Design review of a minibinder against a MarR family regulator

The starting design is a 94-residue minibinder that lays its first and third helices against a DNA-binding MarR family transcriptional regulator from Actinomycetes. The structures described here, and every gain, loss or neutral effect, are computational estimates rather than measurements.

Target sequence: MVGEPAAGPSLLYAVKQVELAVRAHLDELLRPTGTTALQYTALTVLARRDGLTSAELARNAFVTPQSMGDLVTALERRDLVARHRDPRHARRLLISLTPAGQELLTRVEAQVRALEERMLADLTADERADLRNYLNRCRSALADGPAR

Starting design: SDEDLSEEELERLWEEAAPVLRWLFPKFAALKEAGLLGDPEAVRAVIREFLRRVRPFKGNPEVMDAVVRRFRAYAEYFGLSKIAEEELEEFLAE

Predicted starting complex, target first:
């Protein structure tokens, strides 16, 4: 039975469908802040680990380096992030979350948490833990990007 | 250390550090809400608790540089730079 087609959409498409739905709901919930879902995602990456290069941020947010450059420029103009030199490697520019960026994350935290609960409502606590584990393992399996 | 940590080691450290940084901003905001940003004892209490919580990361320059940078940015945002620098200097000299 190796190679027999799946009865429905592949898991690649299932993941894409969930991501697109999440993005649409995030864009709507973030509309009053003037922030897109991708901009919000970049801010959350920096909230988890600050002082990233643009390339590192792009990898963690799964966007191209060009798209991340445009996104960082837009965020910086709004004082939601700041660029600074790496004190340990003076030729590297690092991106950090500003207090205004943190305030935005705090302001929407309850709404984002409610969206996540809505997404996971049919899952038990054990199933949610399994889902997180599976998604992390899938992410790790693809952590090294394709060669260019 | 003389070498940079692996990406996995840095990720684990940030899993521990991020909640401490997330704790600080609301504490300063609560002082503002209570009208206590001008009360040095209240401000120092928050800052000293923060510094106590970040002490385990002192041996990790990459994490500590980012922690200090965000701490300074938060202090400036709430108008607390003078007290924050006094406490930070003492903490770093240890």
């Amino acid at each position: 039975m190796v190679g027999e087609p799946a009865a429905g959409p592949s898991l690649l498409y299932a993941v894409k469908q969930v991501e697109l739905a999440v993005r649409a709901h995030l864009d709507e919930l973030l509309r009053p802040t003037g922030t897109t879902a991708l901009q919000y995602t970049a801010l959350t990456v920096l909230a988890r680990r600050d002082g990233l290069t643009s390339a590192e941020l792009a990898r963690n947010a799964f966007v191209t380096p060009q798209s991340m450059g445009d996104l960082v420029t837009a965020l910086e103009r709004r004082d939601l992030v700041a660029r600074h030199r790496d004190p340990r490697h003076a030729r590297r520019l690092l991106i950090s979350l500003t207090p205004a960026g943190q305030e935005l994350l705090t302001r929407v935290e309850a709404q984002v948490r409610a969206l996540e609960e809505r997404m996971l409502a049919d899952l038990t606590a054990d199933e949610r833990a399994d889902l997180r584990n599976y998604l992390n393992r899938c992410r790790s399996a693809l952590a090294d990007g394709p060669a260019r | 250390s003389d070498e940079d940590l692996s990406e996995e080691e840095l990720e684990r450290l940030w899993e521990e550090a991020a909640p401490v940084l997330r704790w600080l901003f609301p504490k300063f905001a609560a002082l503002k809400e209570a009208g206590l940003l001008g009360d040095p004892e209240a401000v120092r209490a928050v800052i000293r608790e923060f510094l106590r919580r970040v002490r385990p990361f002192k041996g990790n320059p990459e994490v500590m540089d980012a922690v200090v940078r965000r701490f300074r940015a938060y202090a400036e945002y709430f108008g607390l730079s003078k007290i924050a620098e006094e406490e930070l200097e003492e903490f770093l000299a240890e």

On the binder's first helix, E7 forms a salt bridge with target R49, while L10 and W14 rest against the same arginine and W14 also covers target D50. Further along, A18 lies against target R48, and F25 against target P99, Q102 and E103.

On the binder's third helix, E62 pairs with target R49 and R69 hydrogen-bonds to target H84. Binder R70 forms a salt bridge with target D50, lies against target L97 and hydrogen-bonds to the backbone of target L46. Binder A73, Y74 and Y77 gather around target P99, with the tyrosines hydrogen-bonding to target Q102 and E103 respectively. All substitutions are in the binder, and each candidate is built on and compared with the current lead, initially this design.

The first candidate is S6T/W14H: a worse binder, by prediction. Position 6 sits in a loop and has no lasting contact with the target as either residue. Histidine at 14 stays against target R49 but no longer covers target D50, and binder E7 loses its salt bridge. New links, including one from binder E15 to target R48, apparently do not compensate. The smaller ring is a plausible cause, though this pair cannot separate the two substitutions.

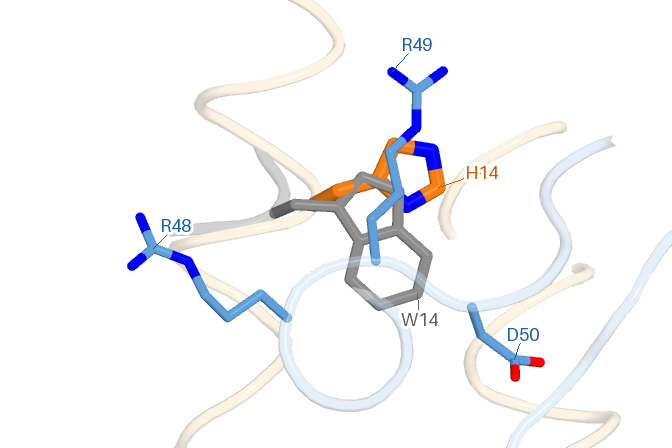
W14H with target R48, R49 and D50, showing the old side chain in gray, the new one in orange and target residues in blue. In every panel, a dashed line is a polar contact in that particular model; only those that persist from model to model count as bonds in the text.

The R70S variant is predicted to bind less strongly than the current lead. Serine only grazes target D50, giving up the arginine's salt bridge and its contacts with target L46 and L97. Binder R69 picks up a salt bridge to D50, which suggests that pairing this charge alone cannot replace everything the long side chain does.

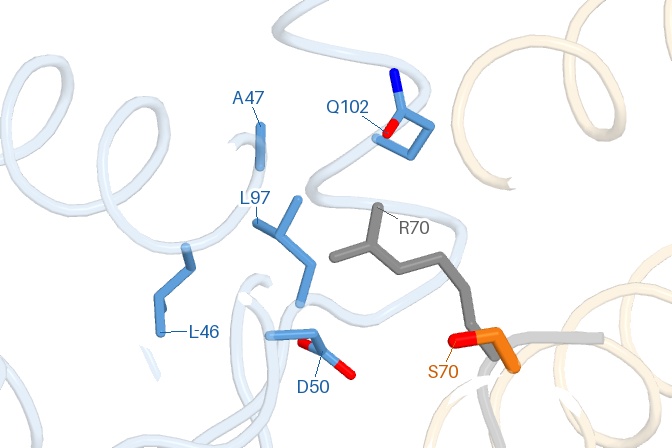
R70S with target L46, A47, D50, L97 and Q102.

If the binder takes on W14H alone, its engagement with the target is expected to be impaired. Histidine again keeps target R49 and loses target D50. Elsewhere, binder E11 gains a salt bridge to R49 and binder R69 loses its hydrogen bond to target H84. With the substitution isolated, it seems that tryptophan's broad ring earns its place by spanning both residues of this target loop.

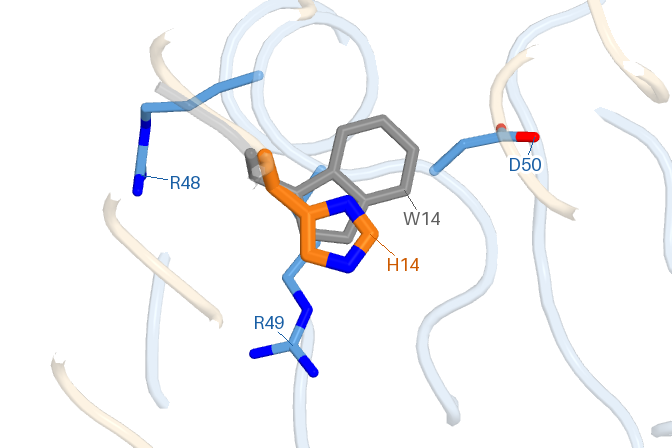
W14H with target R48, R49 and D50.

Under E11S/A18R, the computed affinity falls sharply. In the current lead, binder E11 only brushes target R139 and A18 sits against target R48. The variant cannot be placed reliably on the target, so there are no new contacts to interpret. A long, positive side chain beside R48 could cause crowding and repulsion, but E11S may also contribute.

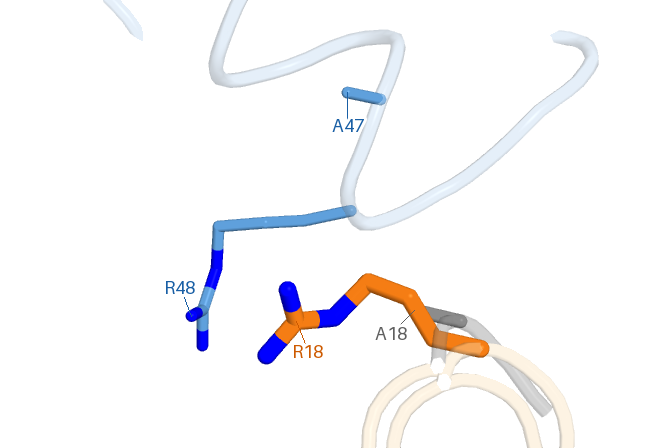
A18R with target A47 and R48.

Carrying A18L/P61F, the design is predicted to be a far weaker binder than the current lead. It too lacks a dependable binding mode. Leucine adds bulk where alanine meets target R48, and phenylalanine replaces a proline at the start of the third helix that lightly touches target R88. Limited room at position 18 would fit both the leucine and arginine results, although neither is tested alone.

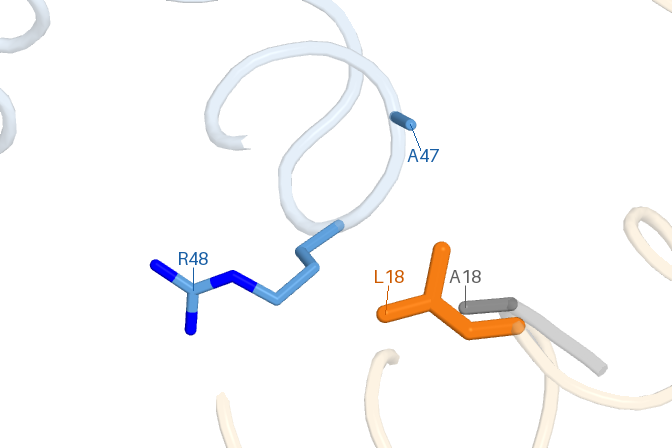
A18L with target A47 and R48.

Next comes E62D/A73Q: a far worse binder in the calculations. No trustworthy arrangement of the complex emerges. Aspartate keeps the charge at 62 but may be too short to reach target R49, while glutamine may not fit where alanine meets target P99. Either or both could be responsible.

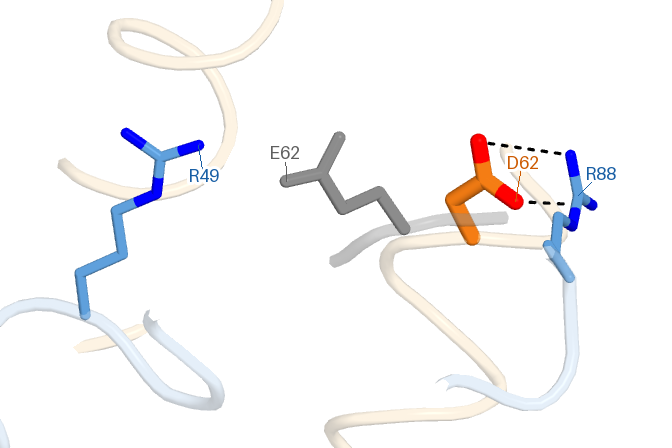
E62D with target R49 and R88.

The R22K variant is predicted to bind more strongly than the current lead. Arginine at this first-helix position has no stable contact, whereas lysine just reaches target E109, an oppositely charged partner. Binder A66 also settles against target D50, and binder R70 adds a hydrogen bond to the backbone of target A47. So light a direct contact explains little, and a small shift in seating may contribute. R22K is carried forward.

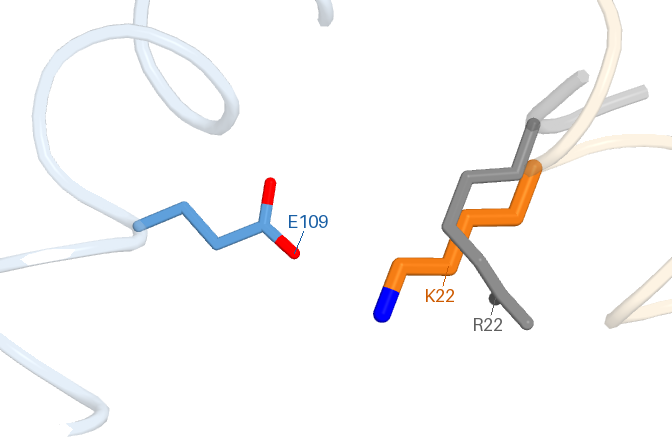
R22K with target E109.

If the binder takes on E11D/P26K, its modelled engagement with the target is enhanced. Aspartate at 11 turns a glancing contact with target R49 into a salt bridge. Lysine at 26 pairs with target E109, where proline has no lasting contact, although it also comes near the positive target R113. Binder R69 gains a salt bridge to target D50, while R70 loses its bond to target A47. Better charge matching at both ends of the first helix is a reasonable explanation, and both substitutions join the current lead.

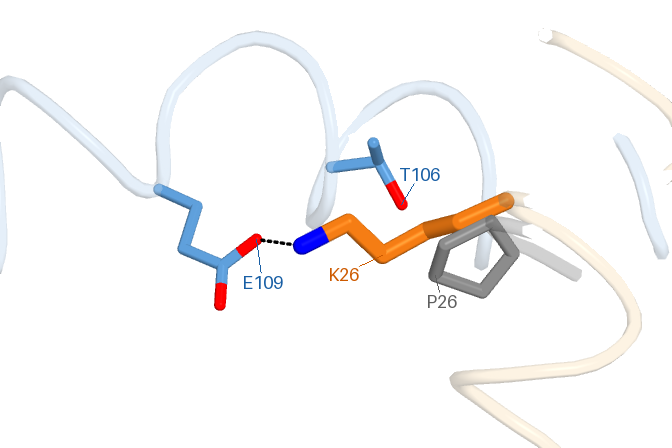
P26K with target T106 and E109.

Under F25M/R70Q, the predicted affinity drops steeply. Methionine keeps the phenylalanine's contacts with target P99, Q102 and E103. Glutamine hydrogen-bonds to target D50 and the backbone of target L97, but lacks the salt bridge and the bond to target L46. Binder A18 also leaves target R48, and binder Y74 loses its hydrogen bond to Q102. Given the R70S result, the missing arginine is the likelier cause, though F25M is not cleared.

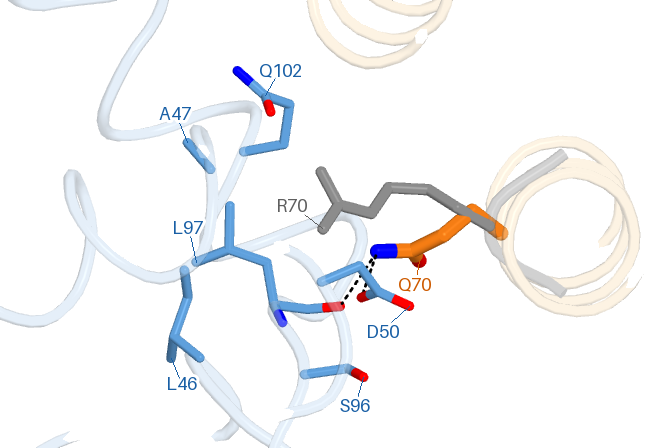
R70Q with target L46, A47, D50, S96, L97 and Q102.

Carrying N60Y, the design is expected to be a stronger binder than the current lead. Neither asparagine nor tyrosine at this loop position holds a contact with the target, so the contacts do not explain the gain. N60Y is carried forward.

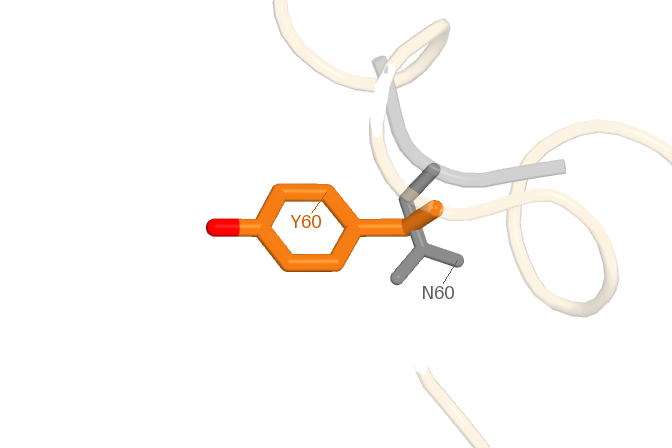
N60Y, with no target residue close enough to be drawn.

The next candidate is F25H: a worse binder, as modelled. Histidine stays against target Q102 and E103 and hydrogen-bonds to the latter, but loses target P99. Neighbouring binder K26 also loses its hold on target T106 and E109. The new polar bond apparently does not repay the loss of nonpolar contact with the proline and the disturbance next door.

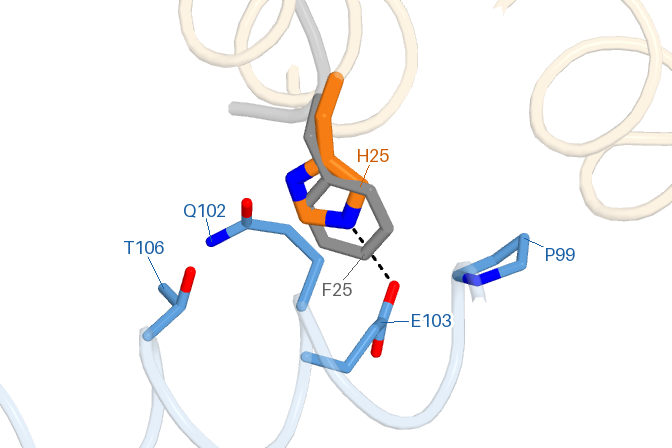
F25H with target P99, Q102, E103 and T106.

The K22N/Y77H variant is computed to bind less strongly than the current lead. In that lead, binder K22 now forms a salt bridge with target E109, which asparagine exchanges for a hydrogen bond to target Q102. Histidine at 77 stays on target P99 but loses the tyrosine's hydrogen bond to target E103. Each substitution removes a link to a target glutamate, and their shares of the effect are unknown.

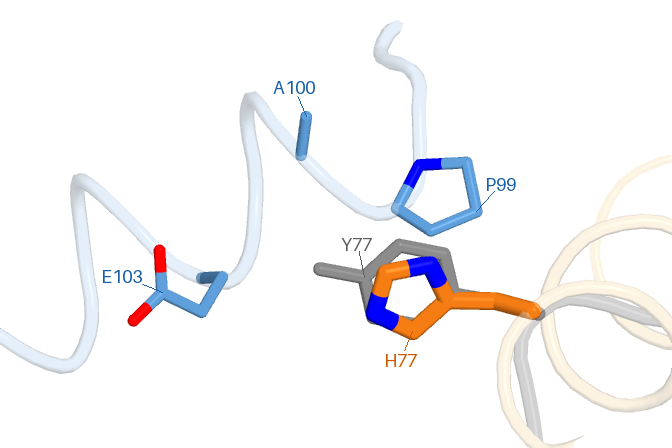
Y77H with target P99, A100 and E103.

If the binder takes on D11E, its engagement with the target is predicted to be roughly preserved. Restoring glutamate reduces the salt bridge with target R49 to a faint contact, so that bridge seems to add little, perhaps because binder E7 already pairs with R49. This points to P26K as the main source of the gain from E11D/P26K. The current lead keeps D11.

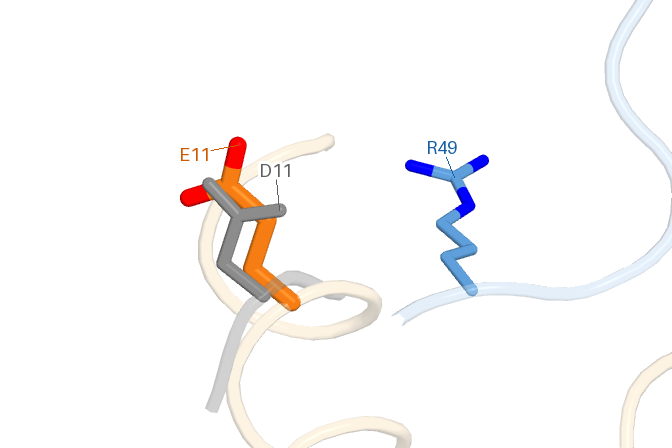
D11E with target R49.

Under R70E, the modelled affinity moves far downward. The variant has no reliable placement on the target. Glutamate would put a negative charge beside target D50 and cannot donate the arginine's hydrogen bond to the backbone of target L46, which plausibly accounts for the loss.

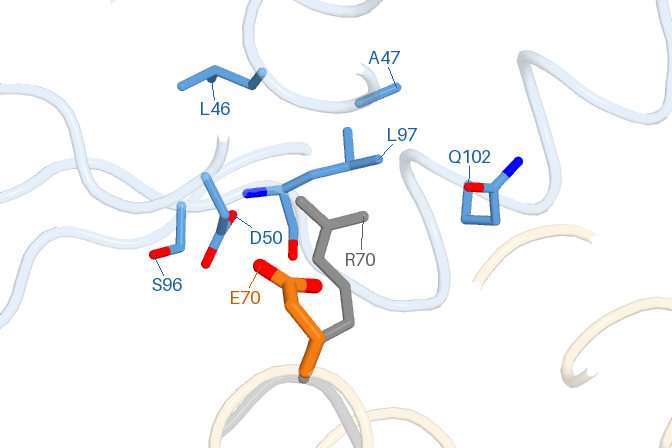
R70E laid onto the earlier design's pose, with target L46, A47, D50, S96, L97 and Q102.

Carrying L10W, the design is predicted to be a much weaker binder than the current lead. Leucine rests against target R49, whereas tryptophan only skims target R49 and D50. Some contacts form, including a salt bridge from binder E62 to target R88, but binder A18, D65 and R70 lose contacts with target R48, R88 and L97 respectively. The bulky ring may be shifting how both helices sit.

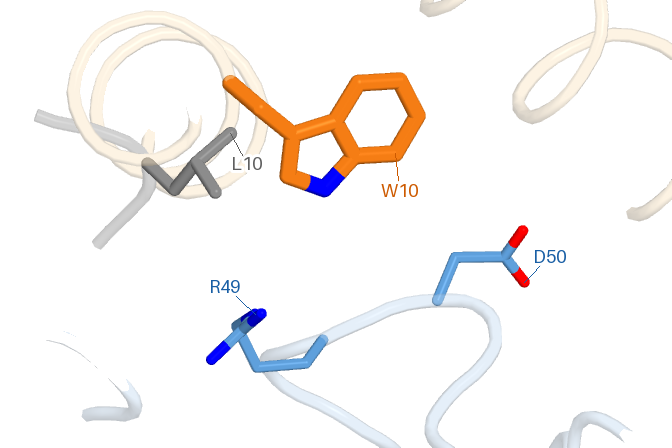
L10W with target R49 and D50.

The best design overall carries E11D/R22K/P26K/N60Y. It is predicted to bind far better than the starting design, and its interface is modelled with confidence.

Final design: SDEDLSEEELDRLWEEAAPVLKWLFKKFAALKEAGLLGDPEAVRAVIREFLRRVRPFKGYPEVMDAVVRRFRAYAEYFGLSKIAEEELEEFLAE

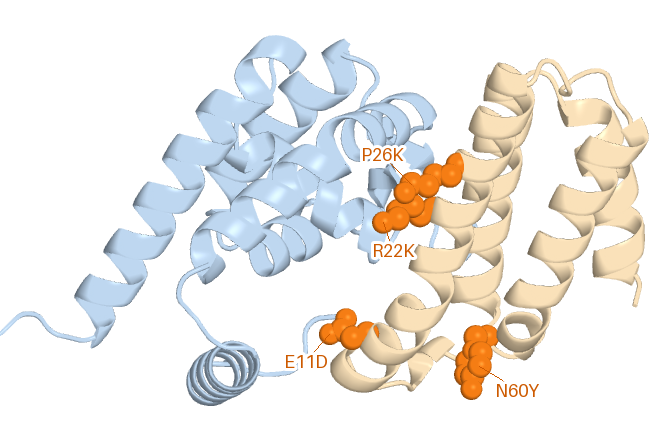
The whole final complex, with the target in pale blue, the binder in pale orange and side chains that differ from the start as orange spheres.

The predictions favor a binder that holds both the target's R49 and D50 loop and its helix running from P99 to E109. At the loop, they favor arginine at binder position 70, which combines charge, reach and a backbone hydrogen bond, along with tryptophan at 14 and leucine at 10. Acidic binder residues face target R49, with aspartate and glutamate about equal at 11, while binder D65 and R69 pair with target R88 and D50. Around target P99, the favored design keeps aromatic rings at binder positions 25, 74 and 77, with the tyrosines bonding to target Q102 and E103. Lysines at binder positions 22 and 26 suit target E109, and tyrosine at 60 helps for reasons that remain unclear.

The predictions disfavor replacing binder R70 with a neutral or acidic residue, putting histidine at 14 or 25, and enlarging 10 to tryptophan. They also suggest keeping the small alanines at 18 and 73, although that advice rests only on paired substitutions.